# Changing a minibinder against a Streptomyces carrier domain-containing protein

The target is a carrier domain-containing protein from Streptomyces.

Target sequence: MDAEREARIAEVAVKARPLWAEHRDSGVLQEFLKEIGCDSVDAVMVTRQVVKCSLGEAQEMFLTAPCRATELAAHNALMDALERSQGAT

Starting binder: QLFNFKSPEEIREVVKIIIEKISKFKKENGNSPLLKELFLLFLLRILEIVSKQNPKFKEAFIEALKEFSGEAGLVSPETINSLFKEV

All structures and binding effects here come from computation, not from measurement.

## Step 1: L40Q/R45S/E86L

True or false: is L40Q/R45S/E86L predicted to outperform the starting binder?

Prediction: True. Binder E86 sits near the target's like-charged E6, whereas leucine packs against target I9 and M45, plausibly replacing repulsion with hydrophobic contact. Binder S45 trades contact with target G56 for a hydrogen bond to Q59, and binder Q40 still touches target V41. No change can be credited alone. All three carry forward in the incumbent, the best design so far.

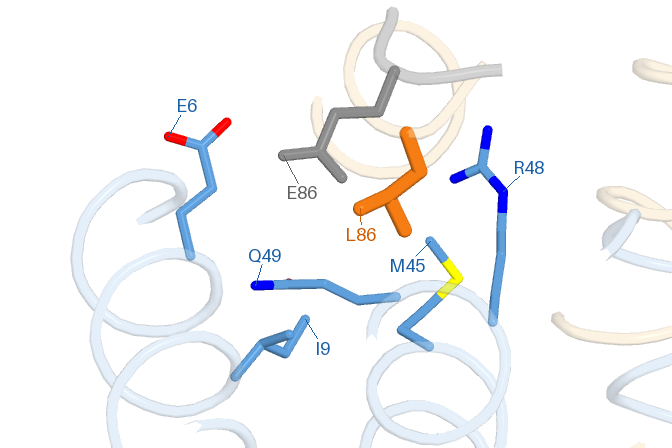
E86L near target E6, I9 and M45, with the old side chain gray, the new one orange and target residues blue. In every panel, a dashed line is a polar contact in that particular model; the description keeps to bonds found in a majority of the models.

## Step 2: E48Q

After E48Q, is the binder expected to bind more or less avidly?

Prediction: Less avidly. Glutamine still packs against target L55, but its hydrogen bonding moves from that residue's backbone to G56's backbone and Q59. The pose shifts, pulling binder I22 off target L78 and L82. New hydrogen bonds need not mean a better fit.

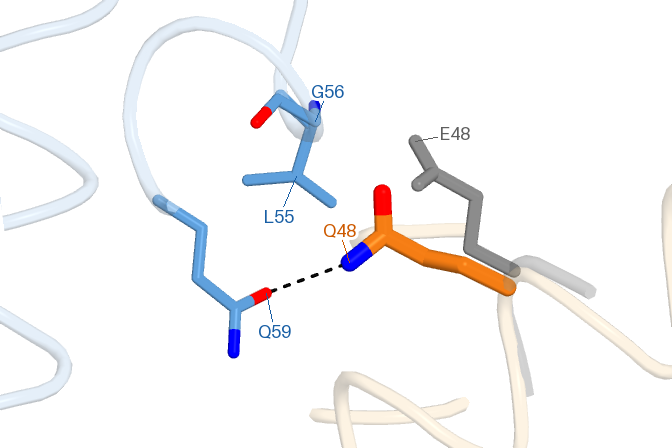
E48Q near target L55, G56 and Q59, with the old binder overlaid on the new pose.

## Step 3: L34K/S82Y

Does L34K/S82Y outperform the incumbent in modelled binding?

Prediction: No, they perform alike. Binder L34 rests on target E71 and A74, while lysine only grazes D39 and E71. Binder Y82 leaves target D2 to pack on R5 and hydrogen-bond to E6, and the pose shifts. Gains and losses may cancel. The incumbent stays.

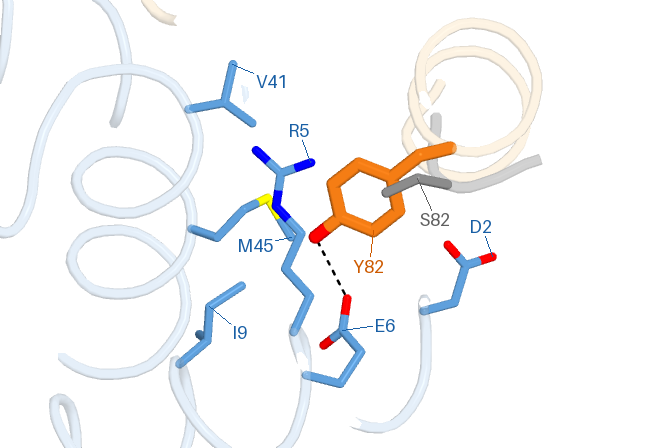
S82Y near target D2, R5 and E6.

## Step 4: I22A

Would I22A be a predicted gain or loss for binding?

Prediction: A gain. In the binder's first helix, isoleucine packs against target L78 and L82, while alanine hardly reaches L82. The contacts don't explain the benefit, though a smaller side chain might let the helices settle more comfortably. A22 joins the incumbent.

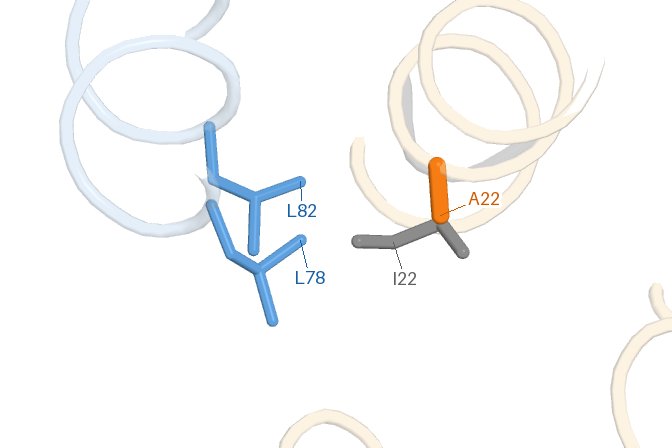
I22A beside target L78 and L82.

## Step 5: F39L/F42V

What is the computed binding consequence of F39L/F42V?

Prediction: Greatly reduced binding. Binder F39 covers target L78, and binder F42 covers target M79 and L82. Leucine makes no lasting contact, valine moves to target H75 and L78, and the pose shifts. This hydrophobic stretch seems to need more bulk, though either change could be responsible.

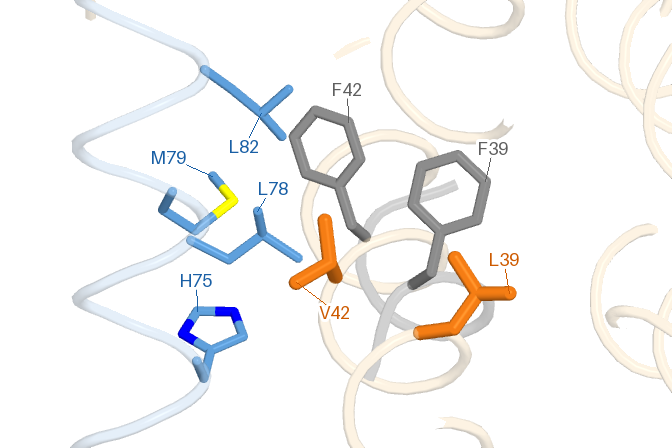
F39L/F42V near target H75, L78, M79 and L82.

## Step 6: L34E

True or false: is L34E expected to outperform the incumbent?

Prediction: False, it underperforms badly. Leucine's packing on target E71 and A74 disappears, and glutamate finds no stable partner. Since lysine was tolerated alongside S82Y, a negative charge near target E71 may be part of the problem.

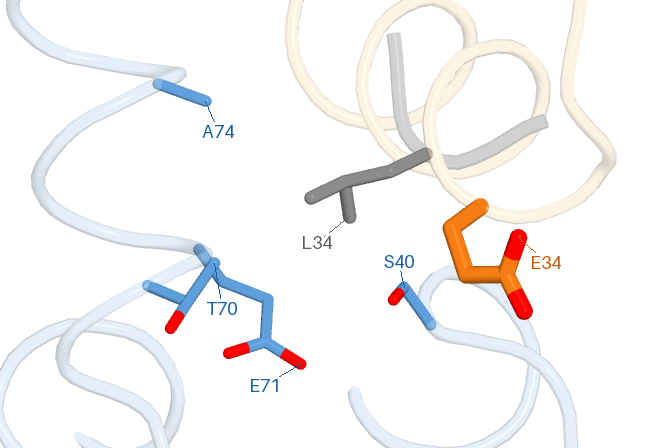
L34E near target T70, E71 and A74.

## Step 7: L44T

After L44T, does the modelled binder hold on more or less avidly?

Prediction: Far less avidly, it seems. Binder L44 only brushes target V41, M45 and L55, yet threonine leaves no reliable pose from which to read contacts. Short, polar and less suited to a helix, it may fit this hydrophobic spot poorly.

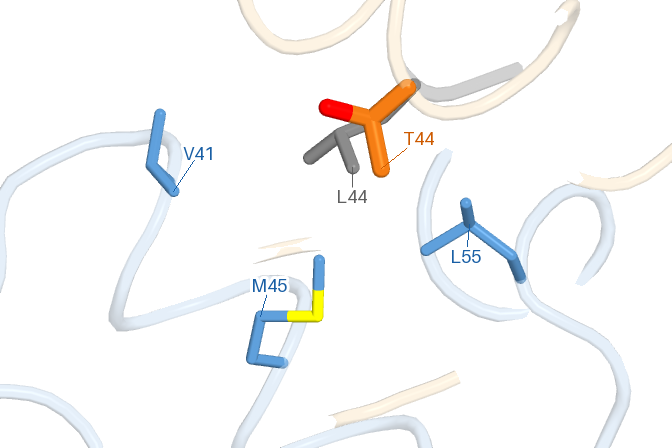
L44T near target V41, M45 and L55.

## Step 8: I18V/L34Q/E48L

Does I18V/L34Q/E48L beat the incumbent in predicted binding?

Prediction: No, it falls far short. Binder V18 packs on target L82, which isoleucine only skimmed, and binder L48 adds target Q59 to its L55 contact. But binder Q34 loses target E71 and A74, and the pose shifts. Positions 34 and 48 are both suspects, given their earlier single changes.

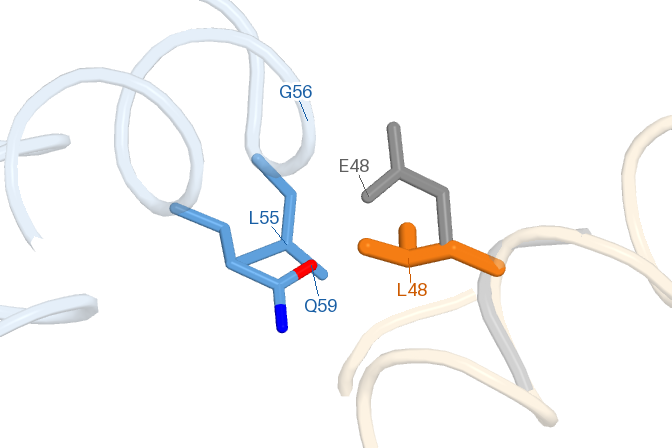
E48L near target L55, G56 and Q59, with the old binder overlaid on the new pose.

## Step 9: L41F

Is L41F a gain or a loss for computed binding?

Prediction: A loss. Leucine sits against target S40, V41 and V44. Phenylalanine gives up V41 and reaches target Q59, F62, L63 and H75. Despite touching more, the ring may be too bulky for this site.

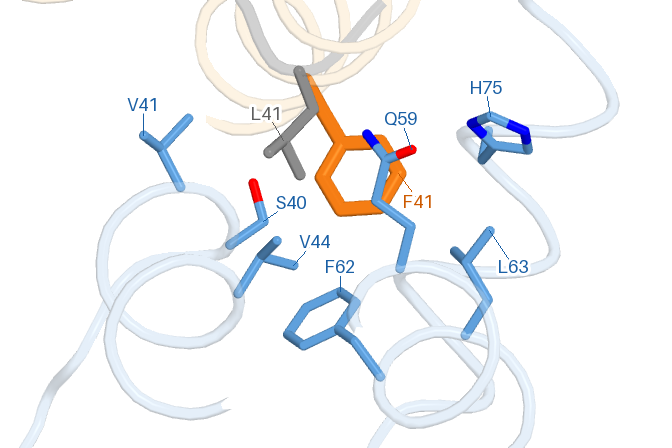
L41F among target S40, V41, V44, Q59, F62, L63 and H75.

## Step 10: L34Q/E37F/E48Y

How is L34Q/E37F/E48Y expected to affect binding?

Prediction: Sharply reduced binding. The changes remove the leucine resting on target E71 and A74, the glutamate hydrogen-bonding to target S40, and the glutamate against target L55. The resulting pose is too uncertain to interpret, and the blame cannot be divided.

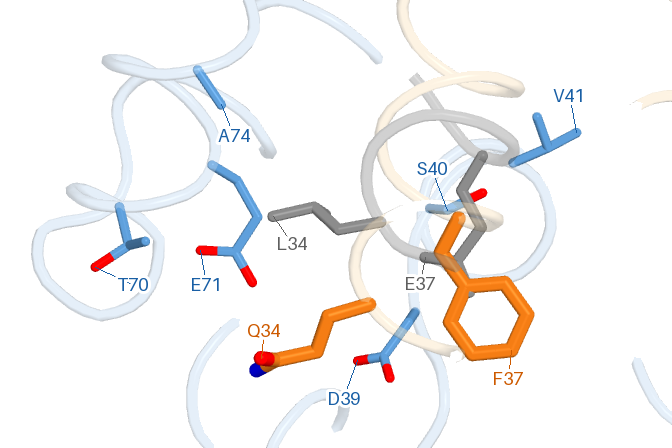
L34Q/E37F near target D39, S40, E71 and A74.

## Step 11: K21L/F25M/K85H

True or false: would K21L/F25M/K85H be predicted to outdo the incumbent?

Prediction: False, it underperforms. Binder L21 moves from target S85 to A81 and L82, and binder H85 packs on target D2, which lysine only grazed. Binder M25 keeps target L78 but loses the ring's contacts with A77 and A81. That thinner coverage is one possible cause.

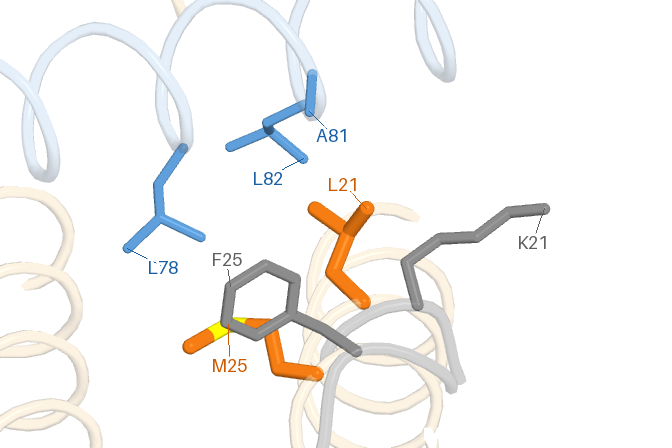
K21L/F25M near target L78, A81 and L82, with the old binder overlaid on the new pose.

## Step 12: E37A

With E37A, is predicted binding more or less avid?

Prediction: Less avid. Glutamate hydrogen-bonds to the side chain and backbone of target S40, while alanine makes only glancing contact with S40 and V41. Those bonds appear to outweigh any repulsion from nearby target D39.

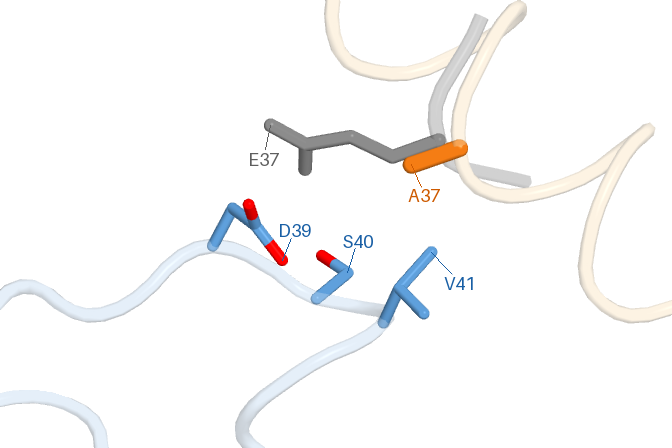
E37A beside target D39, S40 and V41.

## Step 13: I19V/L38S

Is I19V/L38S expected to outperform the incumbent?

Prediction: No, they are about level. Binder position 19 has no lasting target contact either way. At binder position 38, leucine packs on target A74 and H75, while serine drops A74 and adds a hydrogen bond to H75, perhaps an even trade. Neither change is kept.

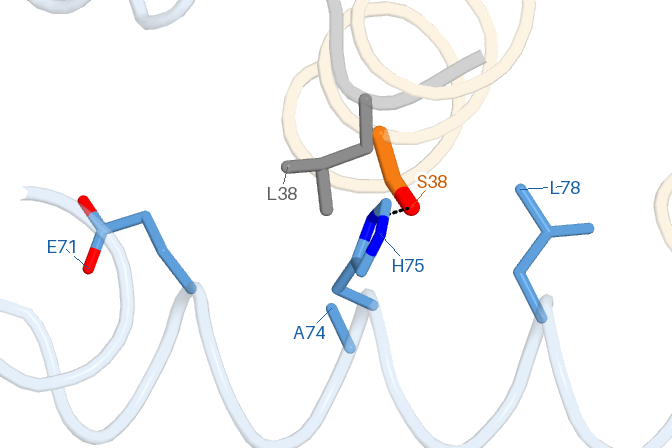
L38S near target A74 and H75.

## Step 14: K21Y

Would K21Y count as a modelled gain or loss?

Prediction: A large loss. Tyrosine keeps lysine's contact with target S85 and adds A81, so the contacts offer no clear explanation. Lysine's charge or flexibility may matter at this edge of the interface.

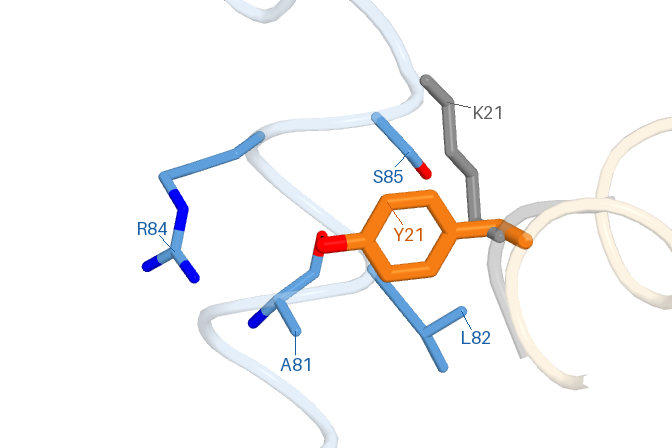
K21Y near target A81 and S85.

## Step 15: L38F

What does L38F do to predicted binding?

Prediction: It reduces binding. Phenylalanine keeps target H75, leaves A74 and extends to S40, F62, L63 and E71, while binder L34 loses target E71. As with L41F, a ring directed toward target F62 and L63 may crowd the interface.

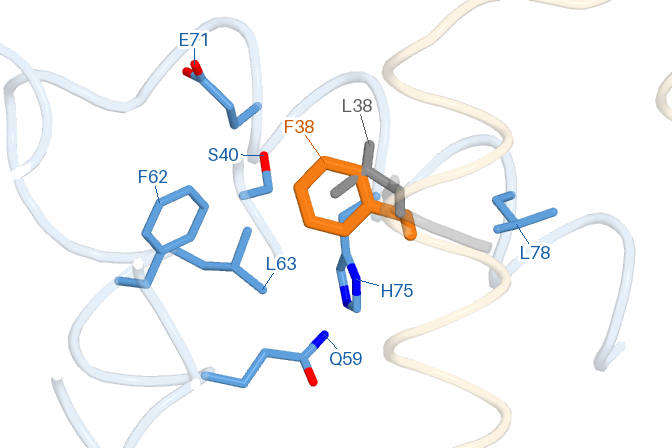
L38F among target S40, F62, L63, E71 and H75.

## Step 16: K21S/E48Y

True or false: does K21S/E48Y surpass the incumbent in computed binding?

Prediction: False, it does much worse. Binder S21 adds packing on target L82 and a hydrogen bond to S85, and binder Y48 retains target L55. However, binder E37 and L41 both lose packing on target S40. Neither change can be singled out.

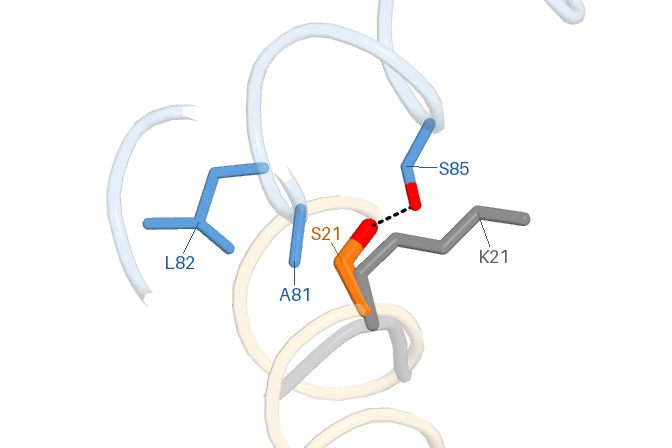
K21S near target A81, L82 and S85.

## Step 17: K26I/L38S

After K26I/L38S, should we expect more or less avid binding?

Prediction: More avid, it seems. Binder position 26 stays clear of the target. Binder S38 keeps target H75 and leaves A74, which binder L35 now covers, while binder L41 gains target F62. L38S only tied when paired with I19V, so K26I may help indirectly, but neither is tested alone. Both enter the incumbent.

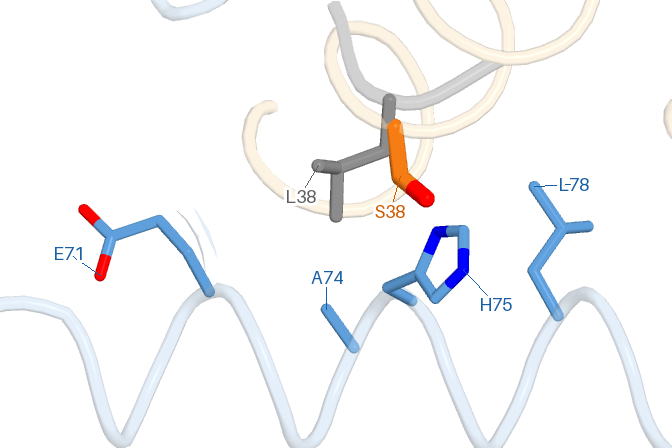
L38S near target E71, A74, H75 and L78.

## Step 18: F42V/L44M

Does F42V/L44M improve on the incumbent's predicted binding?

Prediction: No, it underperforms. Binder V42 keeps target M79 but swaps L82 for L78, and binder M44 keeps target L55 but swaps M45 for V41. Binder L86 also loses target I9. Either change could be loosening the hydrophobic fit.

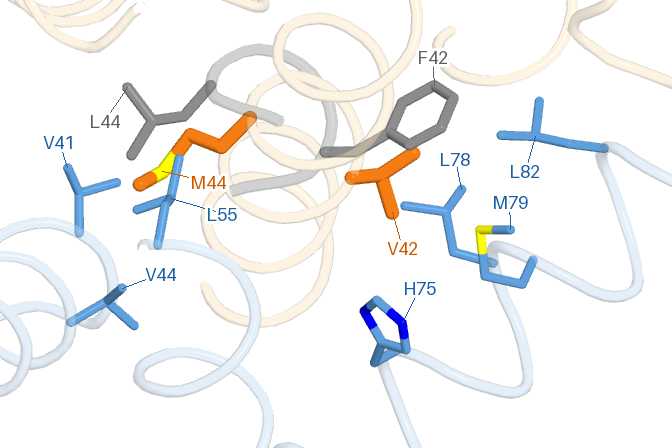
F42V/L44M near target V41, L55, L78, M79 and L82.

## Step 19: L44M

Is L44M alone an expected gain or loss?

Prediction: A loss. Methionine keeps leucine's contacts with target M45 and L55 and adds V41, but neighbouring binder S45 loses its hydrogen bond to target Q59. With threonine also faring poorly, leucine's shape seems to matter as well as its hydrophobicity.

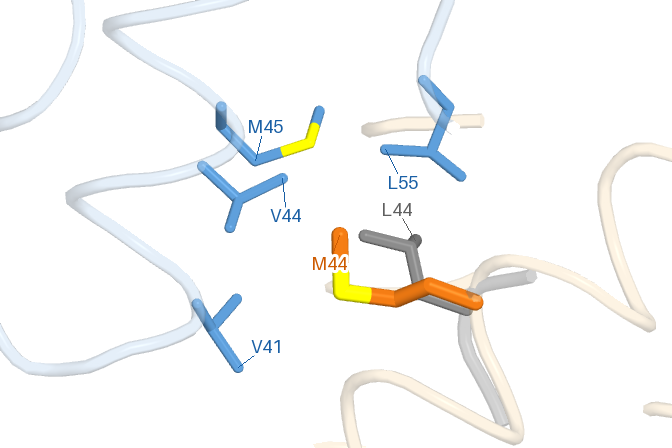
L44M beside target V41, M45 and L55.

## The resulting design

The best design comes from step 17 and carries I22A/K26I/L38S/L40Q/R45S/E86L. It is predicted to bind far better than the starting binder, with a confidently modelled interface.

Final binder: QLFNFKSPEEIREVVKIIIEKASKFIKENGNSPLLKESFQLFLLSILEIVSKQNPKFKEAFIEALKEFSGEAGLVSPETINSLFKLV

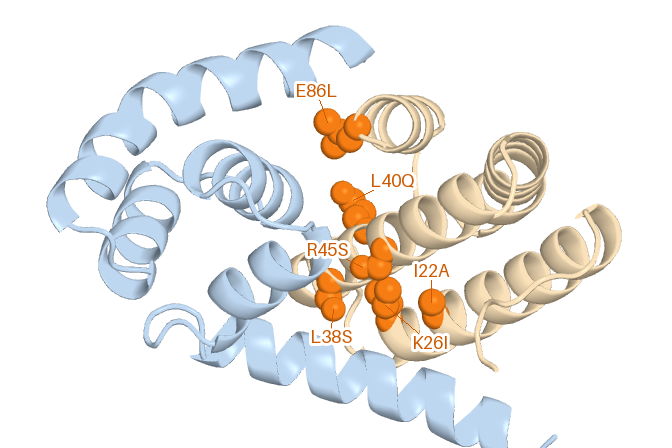
The final complex, with the target pale blue, the binder pale orange and changed side chains as orange spheres.

## What this target wants

The predictions favor a hydrophobic core of well-fitted side chains. Binder F25, F39 and F42 cover the target's A77 to L82 stretch, though they were only changed in combinations. Leucine suits binder position 41, against target V41, V44 and F62, and position 44, against target M45 and L55. Binder L34 rests by target E71.

Around that core, the predictions favor binder E37 hydrogen-bonding to target S40, binder E48 against target L55, binder K21 against target S85, and a small alanine at position 22. Binder S38 by target H75, S45 by target Q59 and L86 on target I9 and M45 belong to improved combinations, with their individual contributions unresolved.

The predictions disfavor phenylalanine at binder positions 38 and 41, tyrosine at 21, glutamate at 34, alanine at 37, threonine or methionine at 44, and glutamine at 48. On this target, touching more residues is a poor guide to better modelled binding.